Interviewer: The target is acetoacetate decarboxylase from Pseudonocardiaceae: MSSPQPPRPLPATPDTTPEHGMSDHALSEYPPAPWRLTADAYLSLWTVPVADLSRLPAGERPVTVGGTAFVATAWFDYLPSGQMSYHELLSAVVVRSGLTPTATITEIWVDSPASKAGGRNLWAIPKELADLEFAHGRGFNATAVAAGAGAPAGEGVAGGEGVAGGDWIATAAFSPRPALPARVPASFAIRQESAGGPLTSAVRSSAKPGAATAAWNINPHGPLGYLAGRTPMFSAHLSGARIRFGG

The starting nanobody, numbered sequentially along its chain, is: EVQLVESGGGLVQPGGSLTLSCAASGFSFIFFNMAWYRQAPGKKRELVAGITDGGSTKYMDSVKGRFTISRDNAKNSVYLQMNSLRAEDTAVYYCATAKGNNPEKRFRVSRVALWGQGTLVTVSS

Here is the predicted structure of the unmutated complex.
């Protein structure tokens, strides 16, 4: 008879457990791969000294020029014409990978539990929940605030961390120029660390691109803090993007 | 082709009941938060009731206990059962999709991604 093993306690996350999202309905269903999404997107490209980068998974090597790496940050407004509709902020480092343009997502927030569960389970993309607010007018404005402990506000607020609401992550204002009238295709890969080794996921897309200017305000103590005080190399927007992820 | 089509509005006496229906097409309904909003003449559009993709519900205070929101994912439909109707419930009622995971904000008008065309409910003697 084997000796009893004490049950391993669940992680201290109040709403979810990692693999399954163990919140009250965190077992959110999500579409099977591939995902077919539509979006308006606003993005910036940054140059960052390699020593200042957010942590990359072991074995990933950034593309560099003169000791600097390239980071993309992007806001996605996923539209009802796709399979899911939600808001997203991500940061990704351009990484070395043969001939295929490839990036590793280092930070990503969404405001959909289904998107978090699916992105993590299907593609090892490290999605976290956040409160994301987008405003459209002559330009585009966005705000991201980390989910606090026990967010969304469920019964039984988690201990100490739930007392202090989530901290702000970033805000941005984009002034887009008119998009090109023609769709431009793009294909690239996302490579993420997973338990079974590196996982590479194909992304095929098309969109109407346009130039933009962007002003970012980044919490220097937050997860994008390594970008605080920097100015992006350039910024753009993608109108009516059609995205096939993971297949 | 993405559409929300409301039905079931009409004239009803105070104390009566109506059921509003909203049929969705052109998108994967089961992954969307759904809600009913209303707008009376001269008033701002306001949330009546919301239901998340997981089935959690929210109601404005004045309709709690009288209105019930439900969804039928097999029929791509959301419903609003309205009982004990009052004259102040007179409005155009809109079905909508909404985004976000923050329970305080997810059904704000600013979070709506898609509106239906509306159905008129009139409560009068």
């Amino acid at each position: 008879m084997s000796s009893p093993q004490p049950p391993r306690p669940l992680p201290a996350t109040p709403d979810t457990t990692p693999e399954h999202g163990m919140s009250d309905h965190a077992l959110s269903e999500y579409p099977p791969a591939p995902w077919r999404l539509t979006a308006d997107a606003y993005l910036s490209l940054w140059t960052v000294p390699v020593a200042d980068l957010s942590r990359l998974p072991a074995g990933e090597r950034p593309v560099t020029v003169g000791g600097t790496a390239f980071v993309a940050t992007a806001w996605f407004d996923y539209l009802p014409s796709g399979q899911m509709s939600y808001h997203e902020l991500l940061s990704a480092v351009v990484v070395r990978s043969g001939l295929t343009p490839t990036a590793t997502i280092t930070e990503i927030w969404v405001d959909s539990p289904a998107s978090k569960a699916g992105g993590r389970n299907l593609w090892a993309i490290p999605k976290e929940l956040a409160d994301l607010e987008f405003a459209h007018g002559r330009g585009f404005n966005a705000t991201a605030v980390a989910a606090g402990a026990g967010a969304p506000a469920g019964e039984g607020v988690a201990g100490g961390e739930g007392v202090a609401g989530g901290d702000w992550i970033a805000t941005a204002a984009f002034s887009p120029r008119p998009a090109l009238p023609a769709r431009v295709p793009a294909s690239f890969a996302i490579r993420q660390e997973s338990a079974g080794g590196p996982l590479t996921s194909a992304v095929r897309s098309s969109a109407k691109p346009g130039a933009a200017t962007a002003a970012w305000n980044i919490n220097p103590h937050g997860p994008l803090g390594y970008l605080a005080g920097r100015t992006p190399m350039f910024s753009a927007h993608l109108s009516g993007a059609r995205i096939r992820f993971g297949g | 082709e993405v559409q929300l089509v409301e039905s079931g509005g009409g004239l009803v006496q105070p104390g009566g009941s109506l059921t509003l229906s909203c049929a969705a097409s052109g998108f994967s309904f089961i992954f969307f938060n759904m809600a009913w909003y209303r707008q009376a003449p001269g008033k701002k559009r306001e949330l009546v009731a919301g239901i998340t993709d997981g089935g959690s519900t929210k109601y404005m205070d004045s309709v709690k206990g009288r209105f019930t929101i439900s969804r039928d994912n097999a029929k791509n439909s959301v419903y609003l059962q309205m009982n004990s109707l009052r004259a102040e419930d007179t409005a155009v009622y809109y079905c909508a999709t909404a985004k976000g995971n923050n329970p305080e904000k997810r059904f704000r008008v600013s979070r709506v991604a898609l509106w239906g065309q509306g159905t008129l409910v009139t409560v009068s003697s």

All structures and changes in binding are computed predictions, with no measurement to confirm them.

What do I30->N, G100->N and R106->Y do to the nanobody?

Designer: They are predicted to weaken binding. Originally, I30 in CDR1 grazes target E29, G100 in CDR3 grazes target D111, and R106 has no steady partner. The variant cannot be placed reliably, and these sparse contacts don't explain the loss. The starting design remains the current lead.

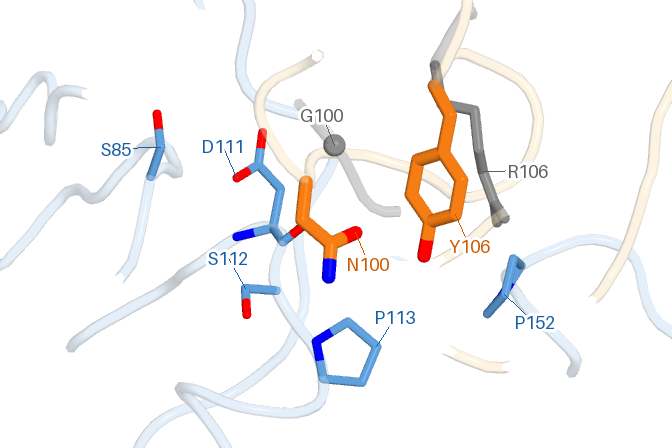
R106->Y and G100->N are overlaid on the earlier pose near target S85, D111 and P113, with old side chains gray, new ones orange and target residues blue. In every panel, a dashed line is a polar contact in that particular model; the text goes by what most predictions agree on, which may be fewer bonds.

Interviewer: What about A98->N with N101->Y, both in CDR3?

Designer: Predicted binding is essentially unchanged, so neither is kept. Position 98 makes no steady contact either way. Tyrosine preserves N101's backbone hydrogen bond to target D111 and its packing against D111 and P113, while the larger ring also reaches target L129 and A130. However, the pose shifts and binder R111 loses its hydrogen bond to target L132's backbone, perhaps offsetting the gain.

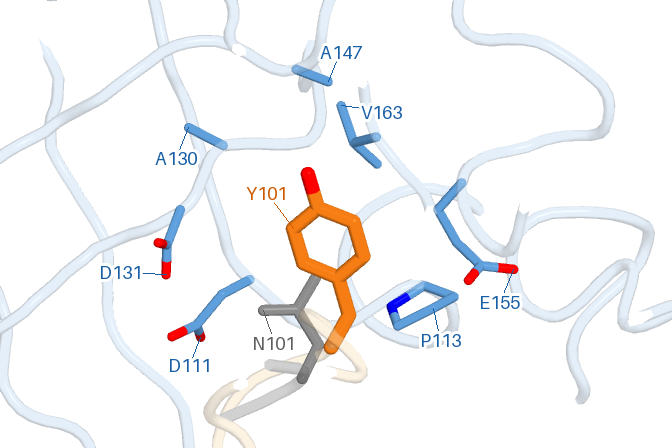
N101->Y is shown near target D111, P113, A130 and D131.

Interviewer: And D53->Y, P103->V and L114->F?

Designer: Predicted binding is reduced. D53 in CDR2 only brushes target A114, while in CDR3, L114 brushes target P80 and P103 has no stable contact. Losing proline may loosen the loop, but there is no dependable pose to support that.

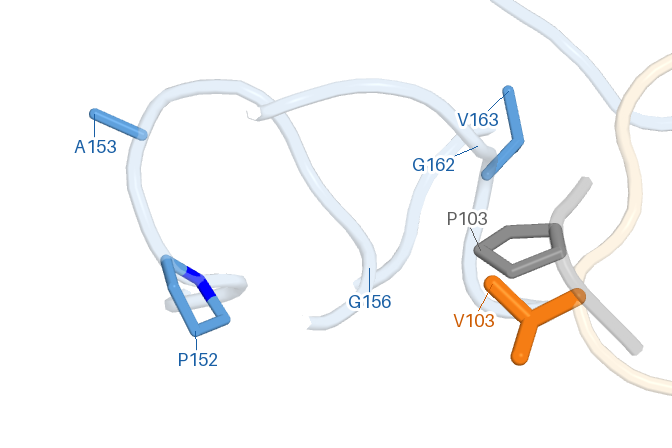
P103->V appears with target P152, A153 and V163.

Interviewer: How does N101->K with K105->N fare?

Designer: The pair is predicted to weaken binding. In the current lead, N101 lies against target D111 and P113, and K105 forms a salt bridge with target D131. The variant's placement is uncertain, but moving the positive charge along CDR3 apparently doesn't make up for what is removed.

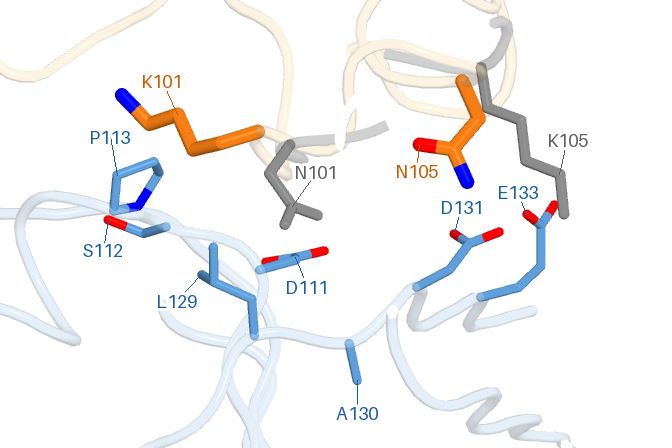
N101->K and K105->N are laid onto the earlier pose beside target D111, P113 and D131.

Interviewer: Suppose N101->K comes with F32->K?

Designer: Predicted binding is again reduced, with no reliable pose. F32 in CDR1 rests against target P80, M84 and S85, a partly nonpolar patch that probably suits a ring better than a charge. Still, N101->K could share the blame.

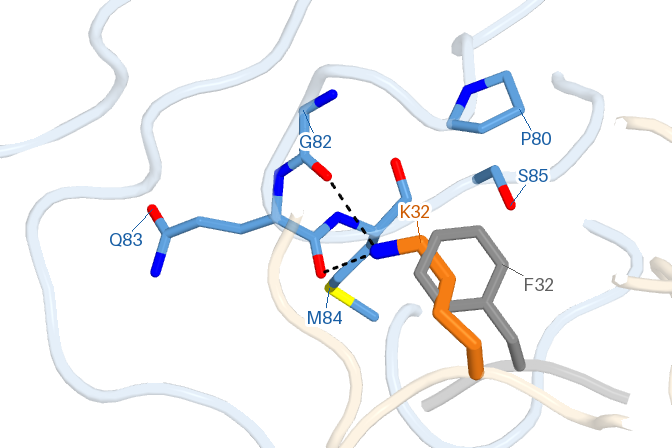
F32->K is shown with target P80, M84 and S85.

Interviewer: What happens with I30->K and A113->I?

Designer: These replacements are predicted to weaken binding. I30 only skims target E29, whereas A113 in CDR3 sits against target P80. Branched isoleucine might crowd a spot that alanine fits, though the new geometry is too uncertain to tell.

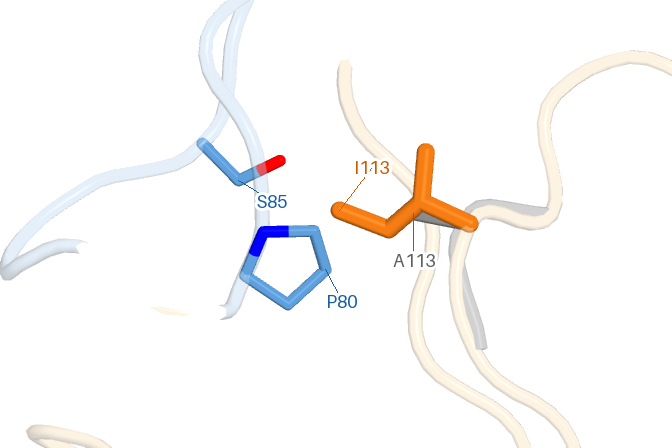
A113->I is overlaid on the earlier pose beside target P80 and S85.

Interviewer: And S110->G with R111->H in CDR3?

Designer: Predicted binding is reduced. S110 hardly reaches target E133, but R111 forms salt bridges with target D111, D131 and E133 and hydrogen-bonds to L132's backbone. No trustworthy pose emerges, but histidine, shorter and mostly neutral, is unlikely to span that acidic cluster as arginine does.

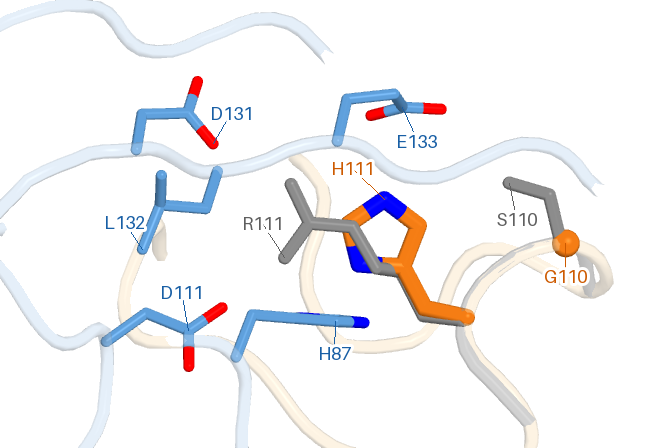
R111->H and S110->G are placed on the earlier pose near target D111, D131 and E133.

Interviewer: What about N101->Y, N102->S and P103->A?

Designer: Together they are predicted to weaken binding, and the pose is unresolved. N102 normally packs against target D131 and hydrogen-bonds to it. Since tyrosine at 101 is tolerated alongside A98->N, the likelier causes are serine's shorter reach or the loss of proline's stiffness.

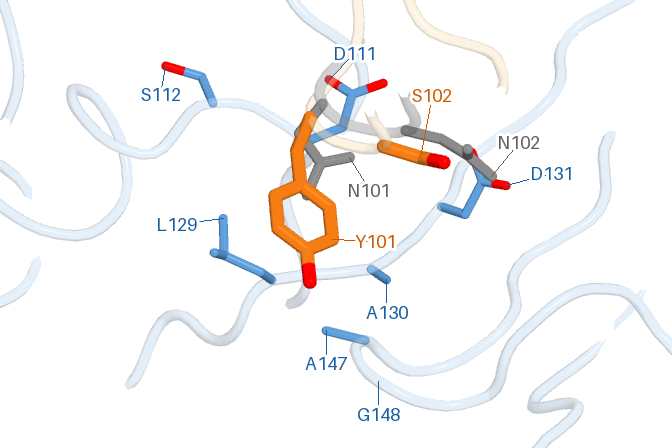
N101->Y and N102->S appear near target D111, A130 and D131.

Interviewer: And I30->L, N101->Y and K105->L?

Designer: Predicted binding is improved, making this the current lead. Y101 keeps the backbone bond to target D111 and the packing against D111 and P113. Its ring also covers target L129, A130 and D131, and it gains a hydrogen bond to D131. L105 still lies against that aspartate, while L30 has no steady contact.

The pose shifts, and target D131 loses its salt bridges to both K105 and R111 of the binder. Packing and hydrogen bonding seem to compensate, although no single replacement can be credited.

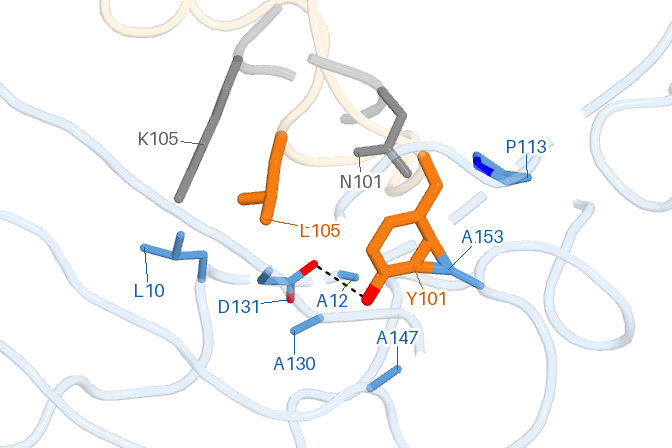
N101->Y and K105->L are shown with target P113, A130 and D131.

Interviewer: From there, what do F27->L, F32->L and S110->Y do?

Designer: They are predicted to weaken binding sharply, leaving no credible pose. In the current lead, F27 grazes target P80, F32 covers target P80, Q83, M84 and S85, and S110 hydrogen-bonds to target E133. Leucine may lack the broad face that patch needs, and tyrosine may be too long to preserve serine's bond.

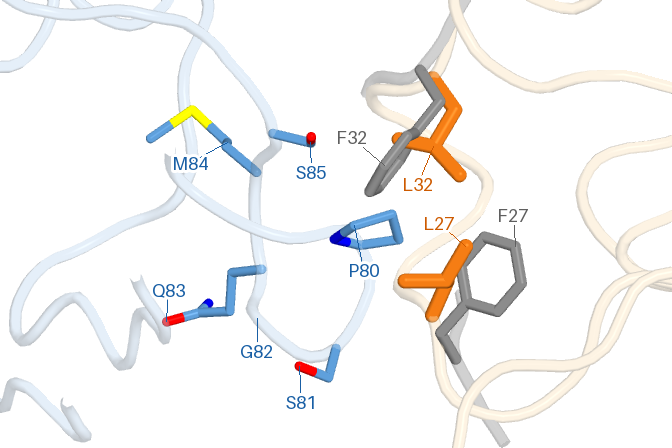
F32->L and F27->L are overlaid on the earlier pose near target P80, Q83 and M84.

Interviewer: How about Y101->G with L105->R?

Designer: Predicted binding is greatly reduced. Glycine removes the ring that lies across target P113, L129, A130 and D131, and makes the loop more flexible. Arginine could in principle pair with target D131, where leucine packs, but the variant cannot be positioned well enough to say.

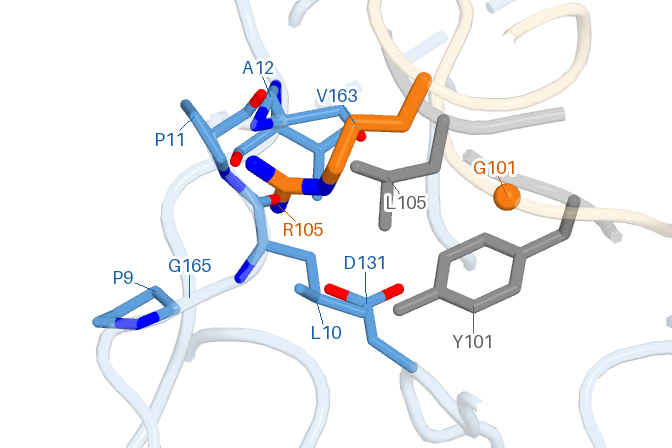
Y101->G and L105->R are laid onto the earlier pose with target L10, A12 and D131.

Interviewer: What about F29->I and F31->Y in CDR1?

Designer: This pair is predicted to strengthen binding substantially, and both join the current lead. Binder F31 already packs against target Y30, P31 and M84. In a shifted pose, tyrosine retains those contacts, reaches target E29 and hydrogen-bonds to target Y30's backbone. Adding a hydroxyl while keeping the ring plausibly explains the gain. Binder position 29 has no steady contact before or after, but could contribute by reshaping the loop.

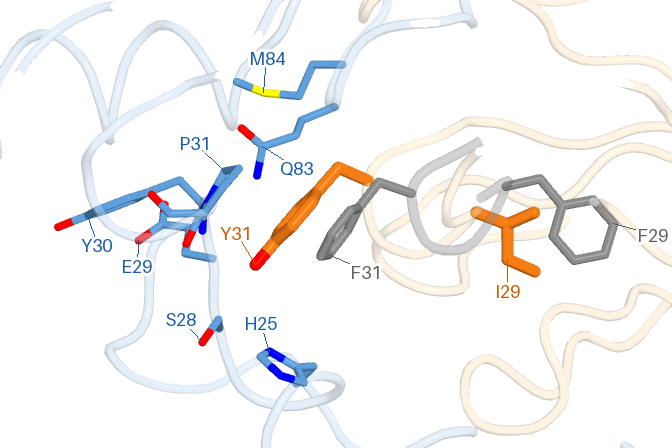
F31->Y and F29->I appear with target E29, Y30, P31 and M84.

Interviewer: And D53->N with L114->I?

Designer: Predicted binding is markedly reduced. Position 53 goes from no stable contact to brushing target E29, and position 114 packs against target P80 with either side chain. The pose shifts, but these contacts don't account for so large a loss.

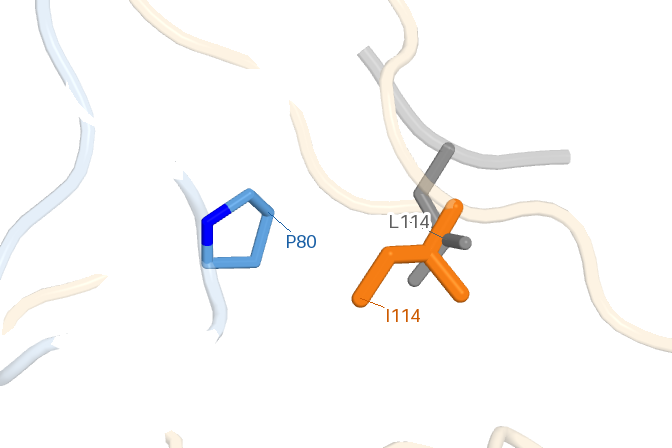
L114->I is shown beside target P80.

Interviewer: What comes of K99->N and S110->H?

Designer: They are predicted to weaken binding. K99 in CDR3 makes a salt bridge with target D77, hydrogen-bonds to target Y78's backbone and packs against target S85 and H87. Short, neutral asparagine only skims target S85, Y86 and H87 as the pose shifts. H110 turns a glancing contact with target E133 into packing and a hydrogen bond, apparently too little compensation.

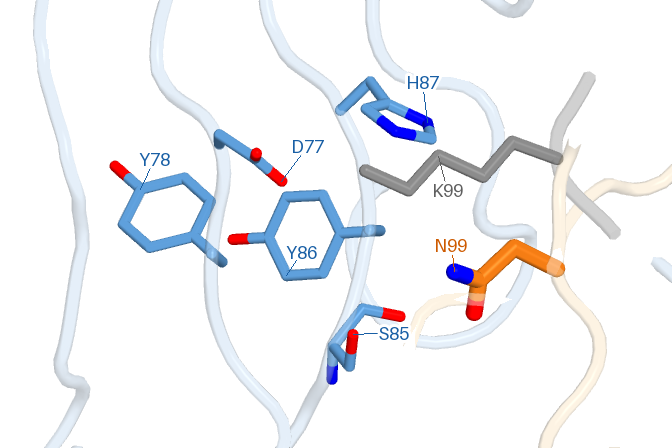
K99->N appears with target D77, Y78, S85 and H87.

Interviewer: And K99->Y with A113->S?

Designer: Predicted binding is severely reduced. The nanobody adopts a different pose, where Y99 hydrogen-bonds to target D77, S85 and Y78's backbone and packs against S85, Y86 and H87, but cannot form the salt bridge. S113 merely grazes target P80 and S85, giving up alanine's packing against P80. Both variants at 99 suggest that its charge matters, though neither isolates it.

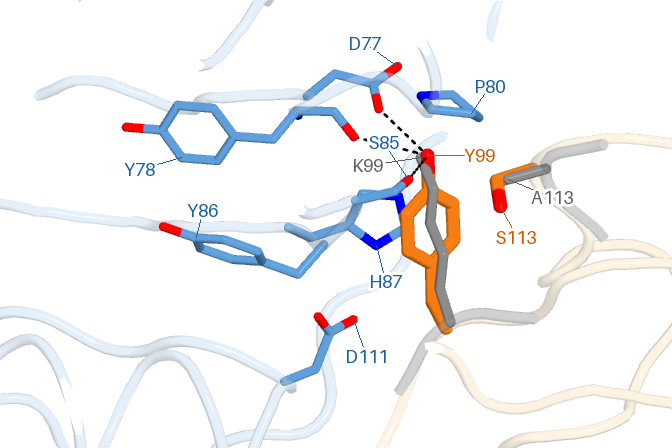
K99->Y and A113->S are shown near target D77, Y78, P80 and S85.

Interviewer: How does L30->T with L105->V do?

Designer: The pair is predicted to weaken binding. In the current lead, L30 rests against target H25 and L105 against target D131. Both contacts disappear, probably because the new side chains are shorter. The pose shifts, and binder N102 also stops packing against target D131.

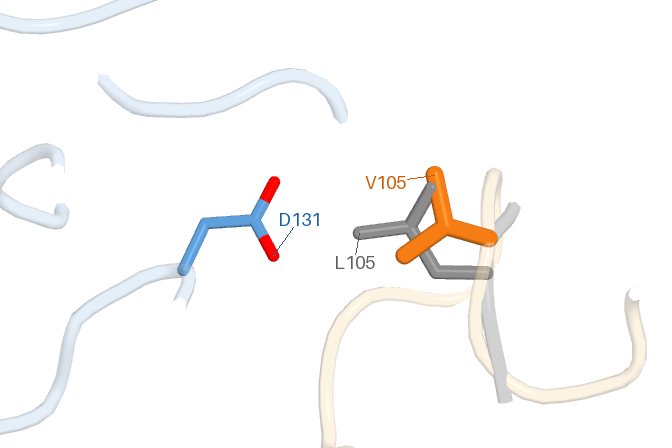
L105->V appears beside target D131.

Interviewer: Which design comes out best overall?

Designer: The one carrying F29->I, I30->L, F31->Y, N101->Y and K105->L. Its predicted binding is greatly improved over the start, with moderate confidence in the modelled interface. Its sequence is: EVQLVESGGGLVQPGGSLTLSCAASGFSILYFNMAWYRQAPGKKRELVAGITDGGSTKYMDSVKGRFTISRDNAKNSVYLQMNSLRAEDTAVYYCATAKGYNPELRFRVSRVALWGQGTLVTVSS

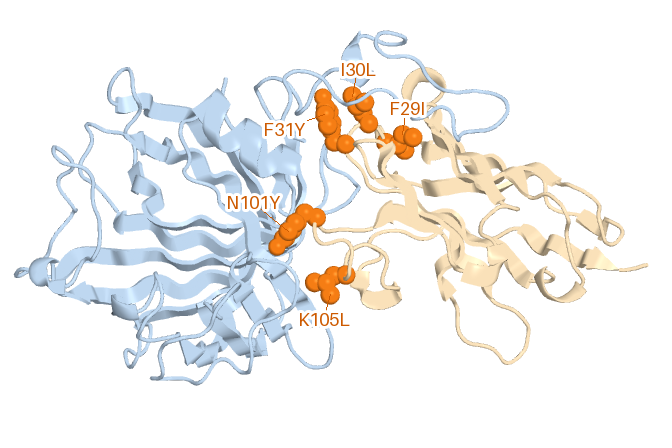
The final complex shows the target in pale blue and the binder in pale orange, with side chains that differ from the start as orange spheres.

Interviewer: So what does this target want from a binder?

Designer: The predictions favor aromatic rings in CDR1: tyrosine at 31 against target Y30, P31 and M84, and phenylalanine at 32 against target P80 and Q83 to S85. In CDR3, they favor long, positive side chains, with K99 reaching target D77 and R111 reaching target D111 and E133. Around target D131, neutral packing and hydrogen bonds from binder Y101, N102 and L105 serve well. Binder L30 adds packing against target H25, as A113 and L114 do against target P80.

They argue against removing those rings, neutralizing binder positions 99 or 111, shortening the leucines at 30 and 105, or assuming that conservative replacements at the edge are harmless. Because the replacements come in groups, each single-position preference remains an inference.